A binder for this site on the bleomycin resistance protein from Bacteroidota faces a mixed chemical problem. Helices and their flanking loops place nonpolar side chains beside charges, amides and exposed backbone, so covering the former risks stripping water from the latter. The binder here is a nanobody.

Target sequence: MKIIPILRCNDLKEAVAFYTNVLDFTLKYPNDSDNKWAIDLIKNDAEILLTSMDGTPRIAIIVRVDDVDALFKKYIDRGLTVPNNPDSPVHNAPINQTWGMREFYVNDPSGNTLRFTAPID

Starting nanobody: QVQLQESGGGLVQPGGSLRLSCAASGDLSNVNVMGWYRQSPGKQRELVATINTYGYAYHVYSVKGRFTISRENAKNAWYLQMNSLKPEDTGVYYCHAGFKDGSSSWGQGTQVTVSS

Folding the sequences together gives this model.
Amino acid sequence: MKIIPILRCNDLKEAVAFYTNVLDFTLKYPNDSDNKWAIDLIKNDAEILLTSMDGTPRIAIIVRVDDVDALFKKYIDRGLTVPNNPDSPVHNAPINQTWGMREFYVNDPSGNTLRFTAPID
Amino acid sequence: QVQLQESGGGLVQPGGSLRLSCAASGDLSNVNVMGWYRQSPGKQRELVATINTYGYAYHVYSVKGRFTISRENAKNAWYLQMNSLKPEDTGVYYCHAGFKDGSSSWGQGTQVTVSS
């Protein structure tokens, strides 16, 4: 069984650019790049569906990874902008959470949140 | 192996415009994204705008509506049109090429100075 999250986008082309250019996702179907309603993206085993269709709520998804610090550094090198928000340290850099996970959060341009997480140790 | 060379930087008054150009040479077959980054004194290099090979462009919020990335595939070039420049836009601007394997090539940088 496989779960594919649907992420609502305010601007589908902008969202595709963020995921492909900053977060290193690729189009699952390269010949479908001019689709105006929905684009499937993949990275490793992960698959997401970006949609501009009304009625899809904004969501948070948990992305389990091997090394949150290495991935964060790679995303910063790709131009991920951190908000420098003192009220949300986990958006600024990886931190250790009290439930035994090391995490950082990324908000996409449309208000969806990716929570990148790995066990501490 | 890709070499990148920027041009078009300089000194400009607030509210003015500049157009940065990036000329790329070498093997571009594995380039996935093209972009512009900037570095202000004492700060980390930050993304300004990117465009991928499908034509999807992303601009960071601080420049959205003022800056426009574009590309010209026939010349292996991409551009940053910079309008309504502000003093906080001052910095060294770097041309960027991102490869499918996640690696990067960078230009040498061009200085943009917006006088206060």
């Amino acid at each position: 069984m496989k779960i594919i999250p649907i992420l609502r986008c305010n601007d589908l082309k902008e969202a595709v650019a963020f995921y492909t250019n900053v977060l290193d996702f690729t189009l699952k179907y390269p010949n479908d790049s001019d689709n105006k309603w929905a684009i499937d993206l993949i990275k490793n085993d992960a698959e997401i569906l970006l949609t501009s269709m009304d009625g899809t709520p904004r969501i948070a998804i948990i992305v389990r990874v091997d090394d949150v610090d290495a991935l964060f550094k790679k995303y910063i090198d790709r131009g991920l902008t951190v908000p420098n928000n003192p009220d949300s340290p986990v958006h600024n850099a990886p931190i250790n959470q009290t439930w035994g996970m090391r995490e950082f959060y990324v908000n996409d341009p449309s208000g969806n949140t990716l929570r990148f997480t790995a066990p501490i140790d | 192996q890709v070499q990148l060379q920027e041009s078009g930087g300089g000194l400009v008054q607030p509210g003015g415009s500049l157009r940065l150009s990036c000329a790329a040479s070498g093997d571009l077959s594995n380039v996935n994204v093209m972009g512009w980054y900037r570095q202000s004194p004492g700060k980390q290099r930050e993304l300004v705008a990117t465009i991928n090979t499908y034509g999807y462009a992303y601009h960071v919020y601080s420049v959205k509506g003022r800056f426009t990335i574009s590309r010209e595939n026939a010349k292996n070039a991409w551009y940053l049109q910079m309008n309504s420049l502000k003093p906080e836009d001052t910095g060294v601007y770097y041309c960027h090429a991102g490869f499918k394997d996640g690696s990067s090539s960078w230009g040498q940088g061009t200085q943009v100075t917006v006088s206060s």

Residues are numbered sequentially along each chain, not by an antibody scheme. All structures and outcomes described are a model's predictions, unverified by experiment.

At the outset, the binder's CDR2 lies along a target helix, with T50 and N52 hydrogen bonding to target N21, and Y56 and Y58 resting against target A17 and its neighbours. In the binder's framework, Y37 and L47 meet target G79, and K64 forms a salt bridge with target E14. Each candidate makes one replacement in the current lead, initially this starting design.

The model estimates that Y56F, in CDR2, boosts binding. The tyrosine lies against target K13, V16, A17 and S33 and hydrogen bonds to the S33 backbone. Phenylalanine gives up that bond but keeps the packing, reaches target I39 and bonds through its own backbone to target N21, while binder Y54 gains contact with target P30. This partly nonpolar patch seems to value the ring above the hydroxyl. Y56F is carried forward.

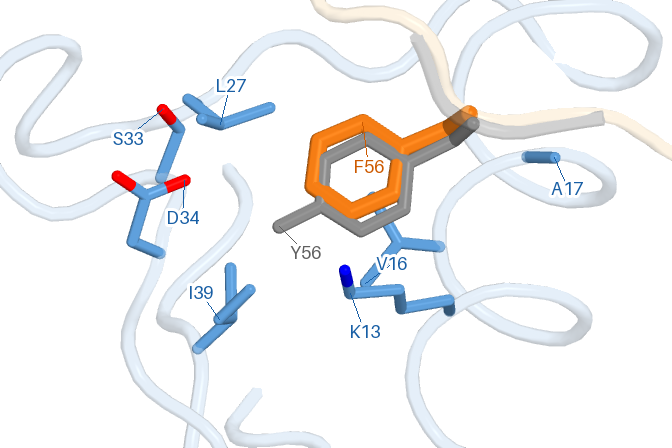
Y56F near target V16, A17, S33 and I39, with the old side chain gray, the new one orange and target residues blue. In every panel, a dashed line is a polar contact in that particular model; a bond that most other predictions lack is treated as absent in the text.

Against the target, the Y58D form is predicted to perform far worse than the current lead. This CDR2 tyrosine covers target E14, A17 and F18, whereas the aspartate candidate cannot be placed reliably. Losing a broad packing surface and bringing a negative charge toward E14 are plausible causes.

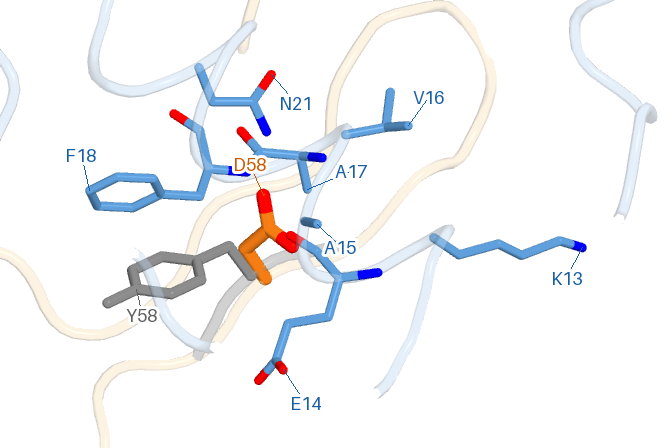
Y58D, laid onto the earlier design's pose, with target E14, A17 and F18.

If G98R is engineered into CDR3, the target is expected to find the binder a tighter partner. Glycine only grazes target R78. Arginine lies against that residue, forms a salt bridge with target D24 and hydrogen bonds to the backbone of target N21. These gains apparently outweigh both the proximity of two positive charges and the loss of the bond from binder Y37 to the R78 backbone. G98R joins Y56F in the current lead.

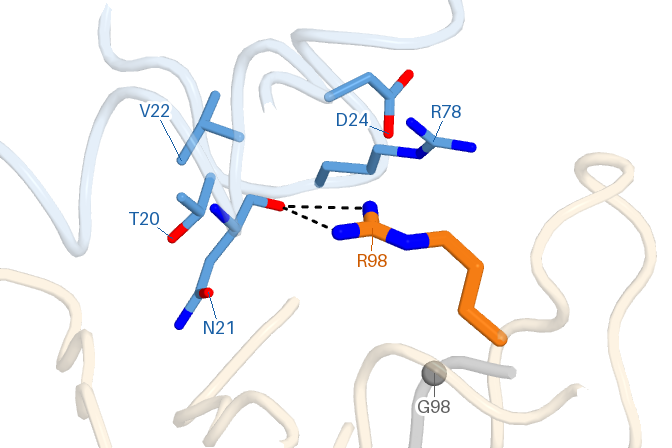
G98R with target N21, D24 and R78.

In silico, the affinity of the F56V candidate declines sharply relative to the current lead. The phenylalanine spans target K13, V16, A17 and S33, and with valine no dependable binding mode emerges. Hydrophobicity alone seems insufficient, perhaps because a short, branched side chain cannot cover the same surface.

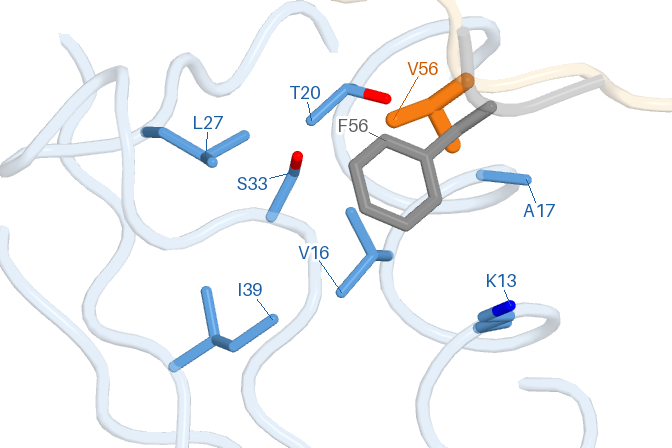
F56V with target K13, V16, A17 and S33.

Once F56K is introduced, the modelled interaction weakens greatly. The ring's contacts again give way to an uncertain arrangement. Lysine has length but no flat face, and it would bring a positive charge near target K13. Together with valine, it suggests that this position needs an aromatic ring, and F56 stays.

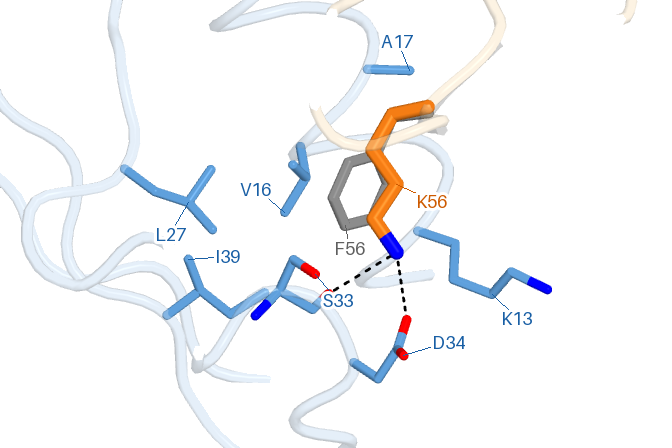
F56K with target K13, V16, S33 and D34.

The model estimates that G102D, in CDR3, leaves binding essentially unchanged. Where glycine scarcely reaches target R78, aspartate forms salt bridges with target K74 and R78, but it also approaches the like-charged target D24. Repulsion and the cost of shedding water may cancel the attraction. The replacement is not kept.

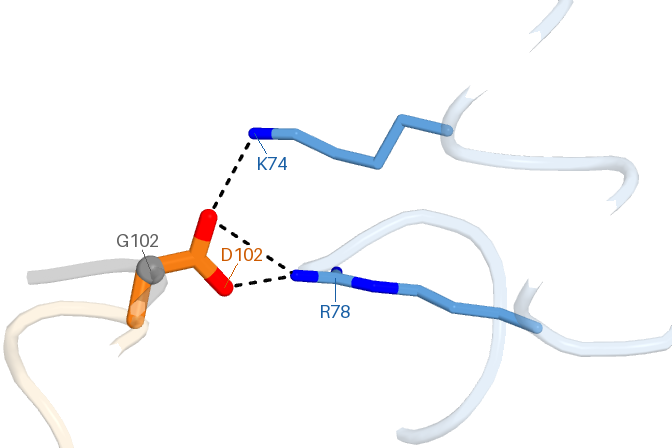
G102D with target K74 and R78.

Against the target, the T50L form is predicted to perform worse than the current lead. In CDR2, threonine both touches target N21 and hydrogen bonds to it, while leucine only touches it. Binder N52 also trades its side-chain bond to N21 for a backbone one, and binder Y54 gains a bond to the backbone of target L27. The likely cost is that the N21 amide loses polar side-chain partners.

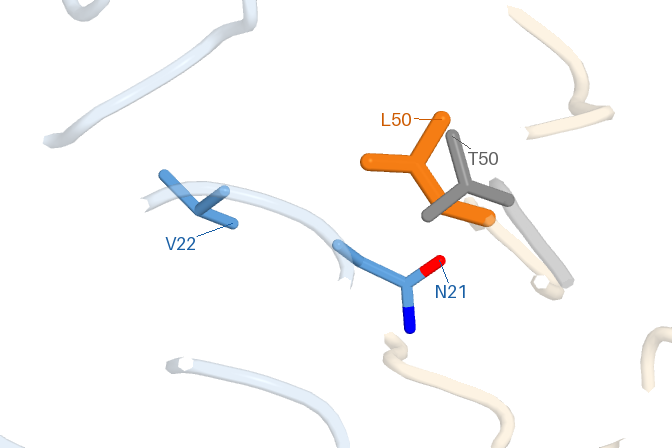
T50L with target N21 and V22.

If I51Y is built into CDR2, the target is expected to find the binder a looser partner. Neither isoleucine nor tyrosine does more than brush target N21, so local contacts do not explain the result. Binder Y37 loses a hydrogen bond that it makes to the backbone of target D77 in the current lead, which may reflect an indirect shift.

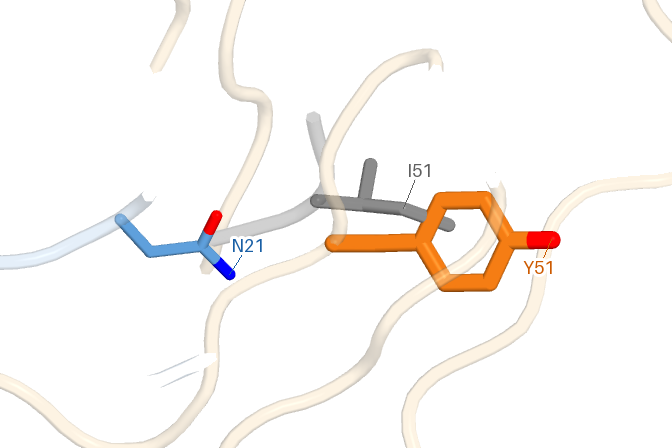
I51Y with target N21.

In silico, the affinity of the R98Y candidate falls below that of the current lead. Tyrosine still rests against target R78, but the salt bridge to target D24 and the bond to the backbone of target N21 are gone. Arginine's value at this CDR3 position thus appears to go beyond bulk.

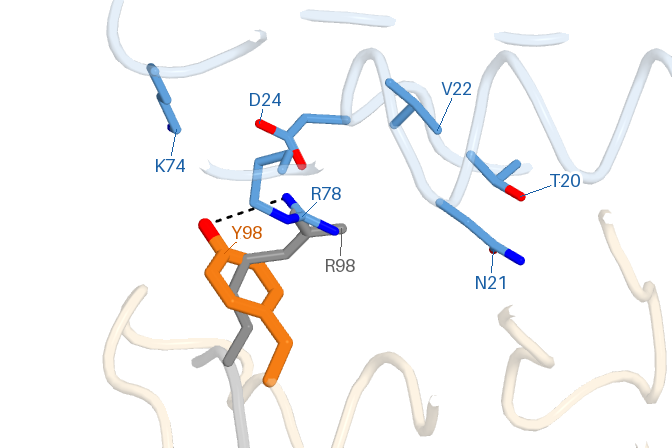
R98Y with target N21, D24 and R78.

Once N52L is introduced into CDR2, the predicted interaction weakens severely. Asparagine hydrogen bonds to target T20 and N21, and the leucine candidate finds no well-defined fit. Because leucine is similar in size but its side chain cannot hydrogen bond, the amide is probably what matters.

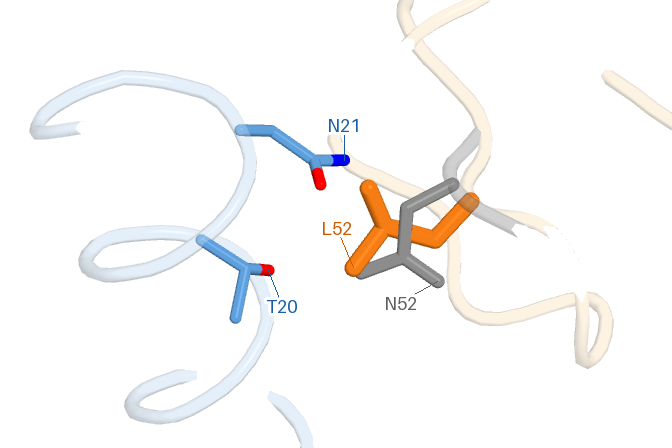
N52L, laid onto the earlier design's pose, with target T20 and N21.

The model estimates that Y58D, now tried in a binder carrying R98, greatly diminishes binding. In this lead the tyrosine sits differently, against target F18, N21, V22 and G79, with a hydrogen bond to the G79 backbone. Aspartate again yields no trustworthy complex. Since the tyrosine no longer touches target E14, lost nonpolar packing is a more general explanation than repulsion from that residue.

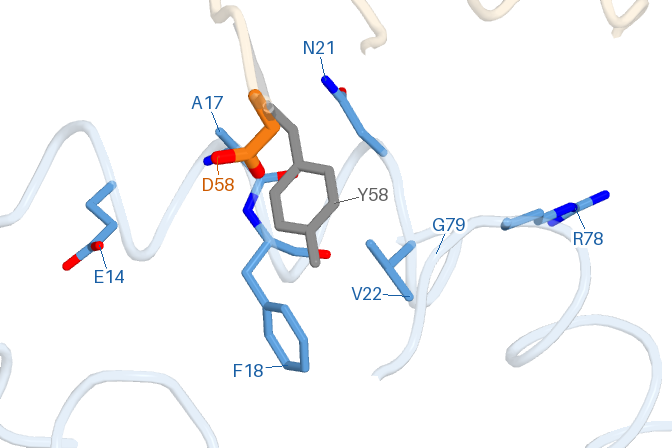
Y58D, laid onto the earlier design's pose, with target F18, V22 and G79.

Against the target, the Y58L form is predicted to perform on a par with the current lead. Leucine settles against target A17 and F18, giving up the tyrosine's contacts with target N21, V22 and G79, including the hydrogen bond. A sizeable nonpolar group on F18 therefore seems enough, even without a ring. With nothing gained, Y58 is retained.

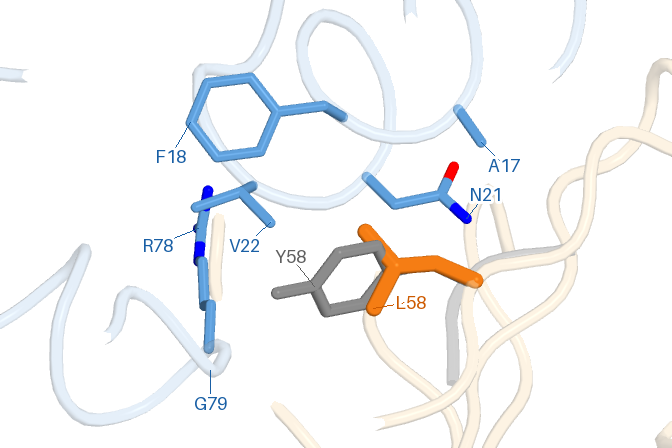
Y58L with target A17, F18, V22 and G79.

If R98D is engineered into the binder, the target is expected to find it a much looser partner. Arginine engages target N21, D24 and R78, whereas the aspartate candidate has no reliable placement. The shorter side chain probably cannot span these residues, and its charge would oppose D24.

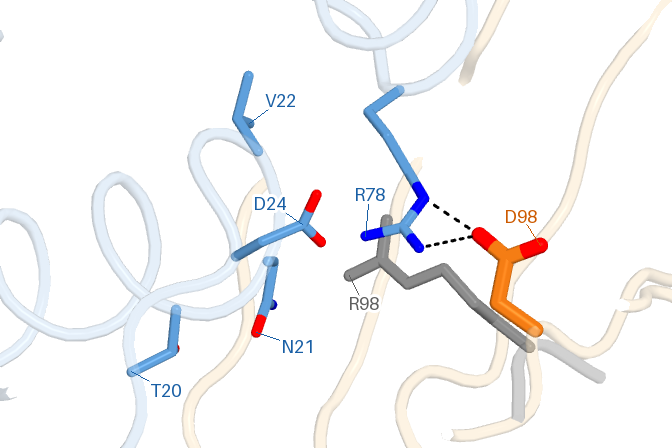
R98D with target N21, D24 and R78.

In silico, the affinity of the Y58N candidate drops far below that of the current lead. No convincing arrangement replaces the tyrosine's packing around target F18 and V22. Asparagine is neutral yet fares like aspartate, so the trouble is likely a small, polar side chain on a nonpolar patch that accepts tyrosine or leucine.

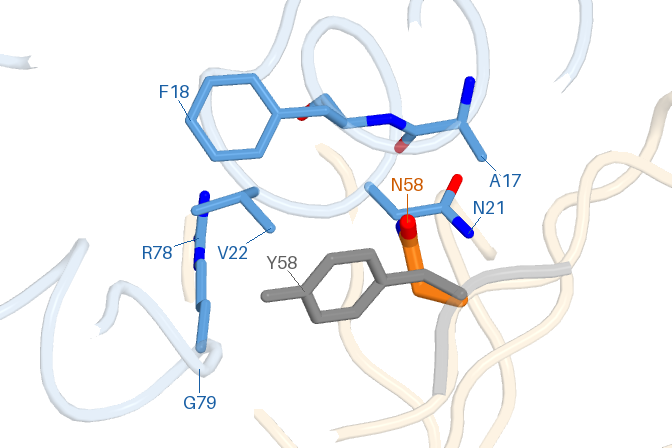
Y58N, laid onto the earlier design's pose, with target F18, V22 and G79.

Once T50S is introduced, the computed interaction strengthens. Serine keeps the side-chain hydrogen bond to target N21 and adds one from its backbone, although threonine's packing there is lost. Removing the methyl group may let CDR2 settle more favorably, consistent with the decline for the larger, nonpolar leucine. T50S is carried forward.

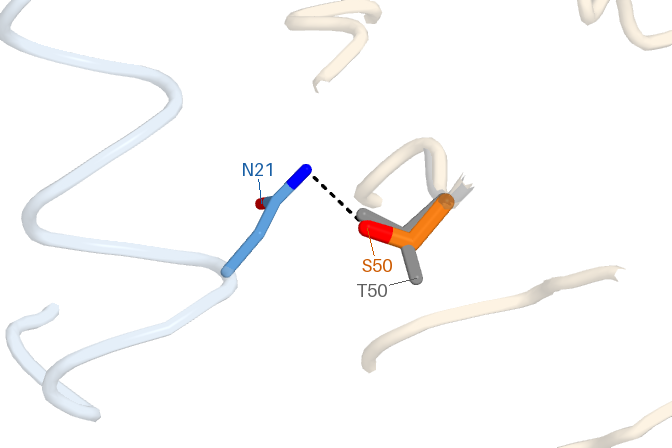
T50S with target N21.

The model estimates that V31L, in CDR1, makes no appreciable difference to binding. Neither side chain keeps a consistent contact with the target, so the added carbon presumably has nothing to engage. V31 remains.

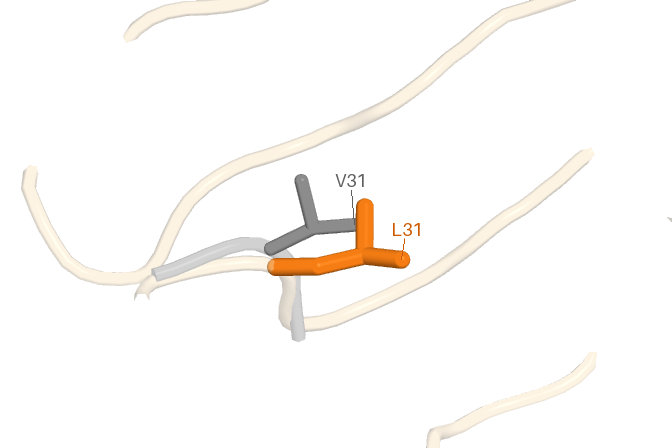
V31L, with no target residue close enough to be drawn.

The best design overall combines T50S, Y56F and G98R. It is predicted to bind far better than the starting nanobody, although its interface is modelled with only moderate confidence.

Final sequence: QVQLQESGGGLVQPGGSLRLSCAASGDLSNVNVMGWYRQSPGKQRELVASINTYGFAYHVYSVKGRFTISRENAKNAWYLQMNSLKPEDTGVYYCHARFKDGSSSWGQGTQVTVSS

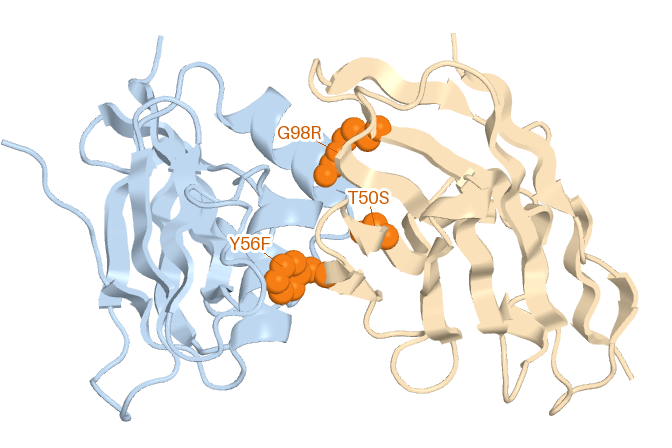
The final complex, with the target pale blue, the binder pale orange and side chains that differ from the start as orange spheres.

The predictions favor a binder that surrounds target N21 with hydrogen bonds and covers the nonpolar surface on either side. On the binder, this means a small hydroxyl side chain at position 50, asparagine at 52, an aromatic ring at 56, preferably phenylalanine, against target V16 and A17, and tyrosine or leucine at 58 against target F18. Arginine at binder position 98 extends the interface to target D24. Binder Y37, L47, Y54 and K64 supply further contacts whose importance is untested. The predictions disfavor leucine at 50 or 52, short or charged side chains at 56, small polar ones at 58, tyrosine at 51, and tyrosine or especially an acid at 98. Added salt bridges from position 102 and added bulk at 31 bring no predicted gain.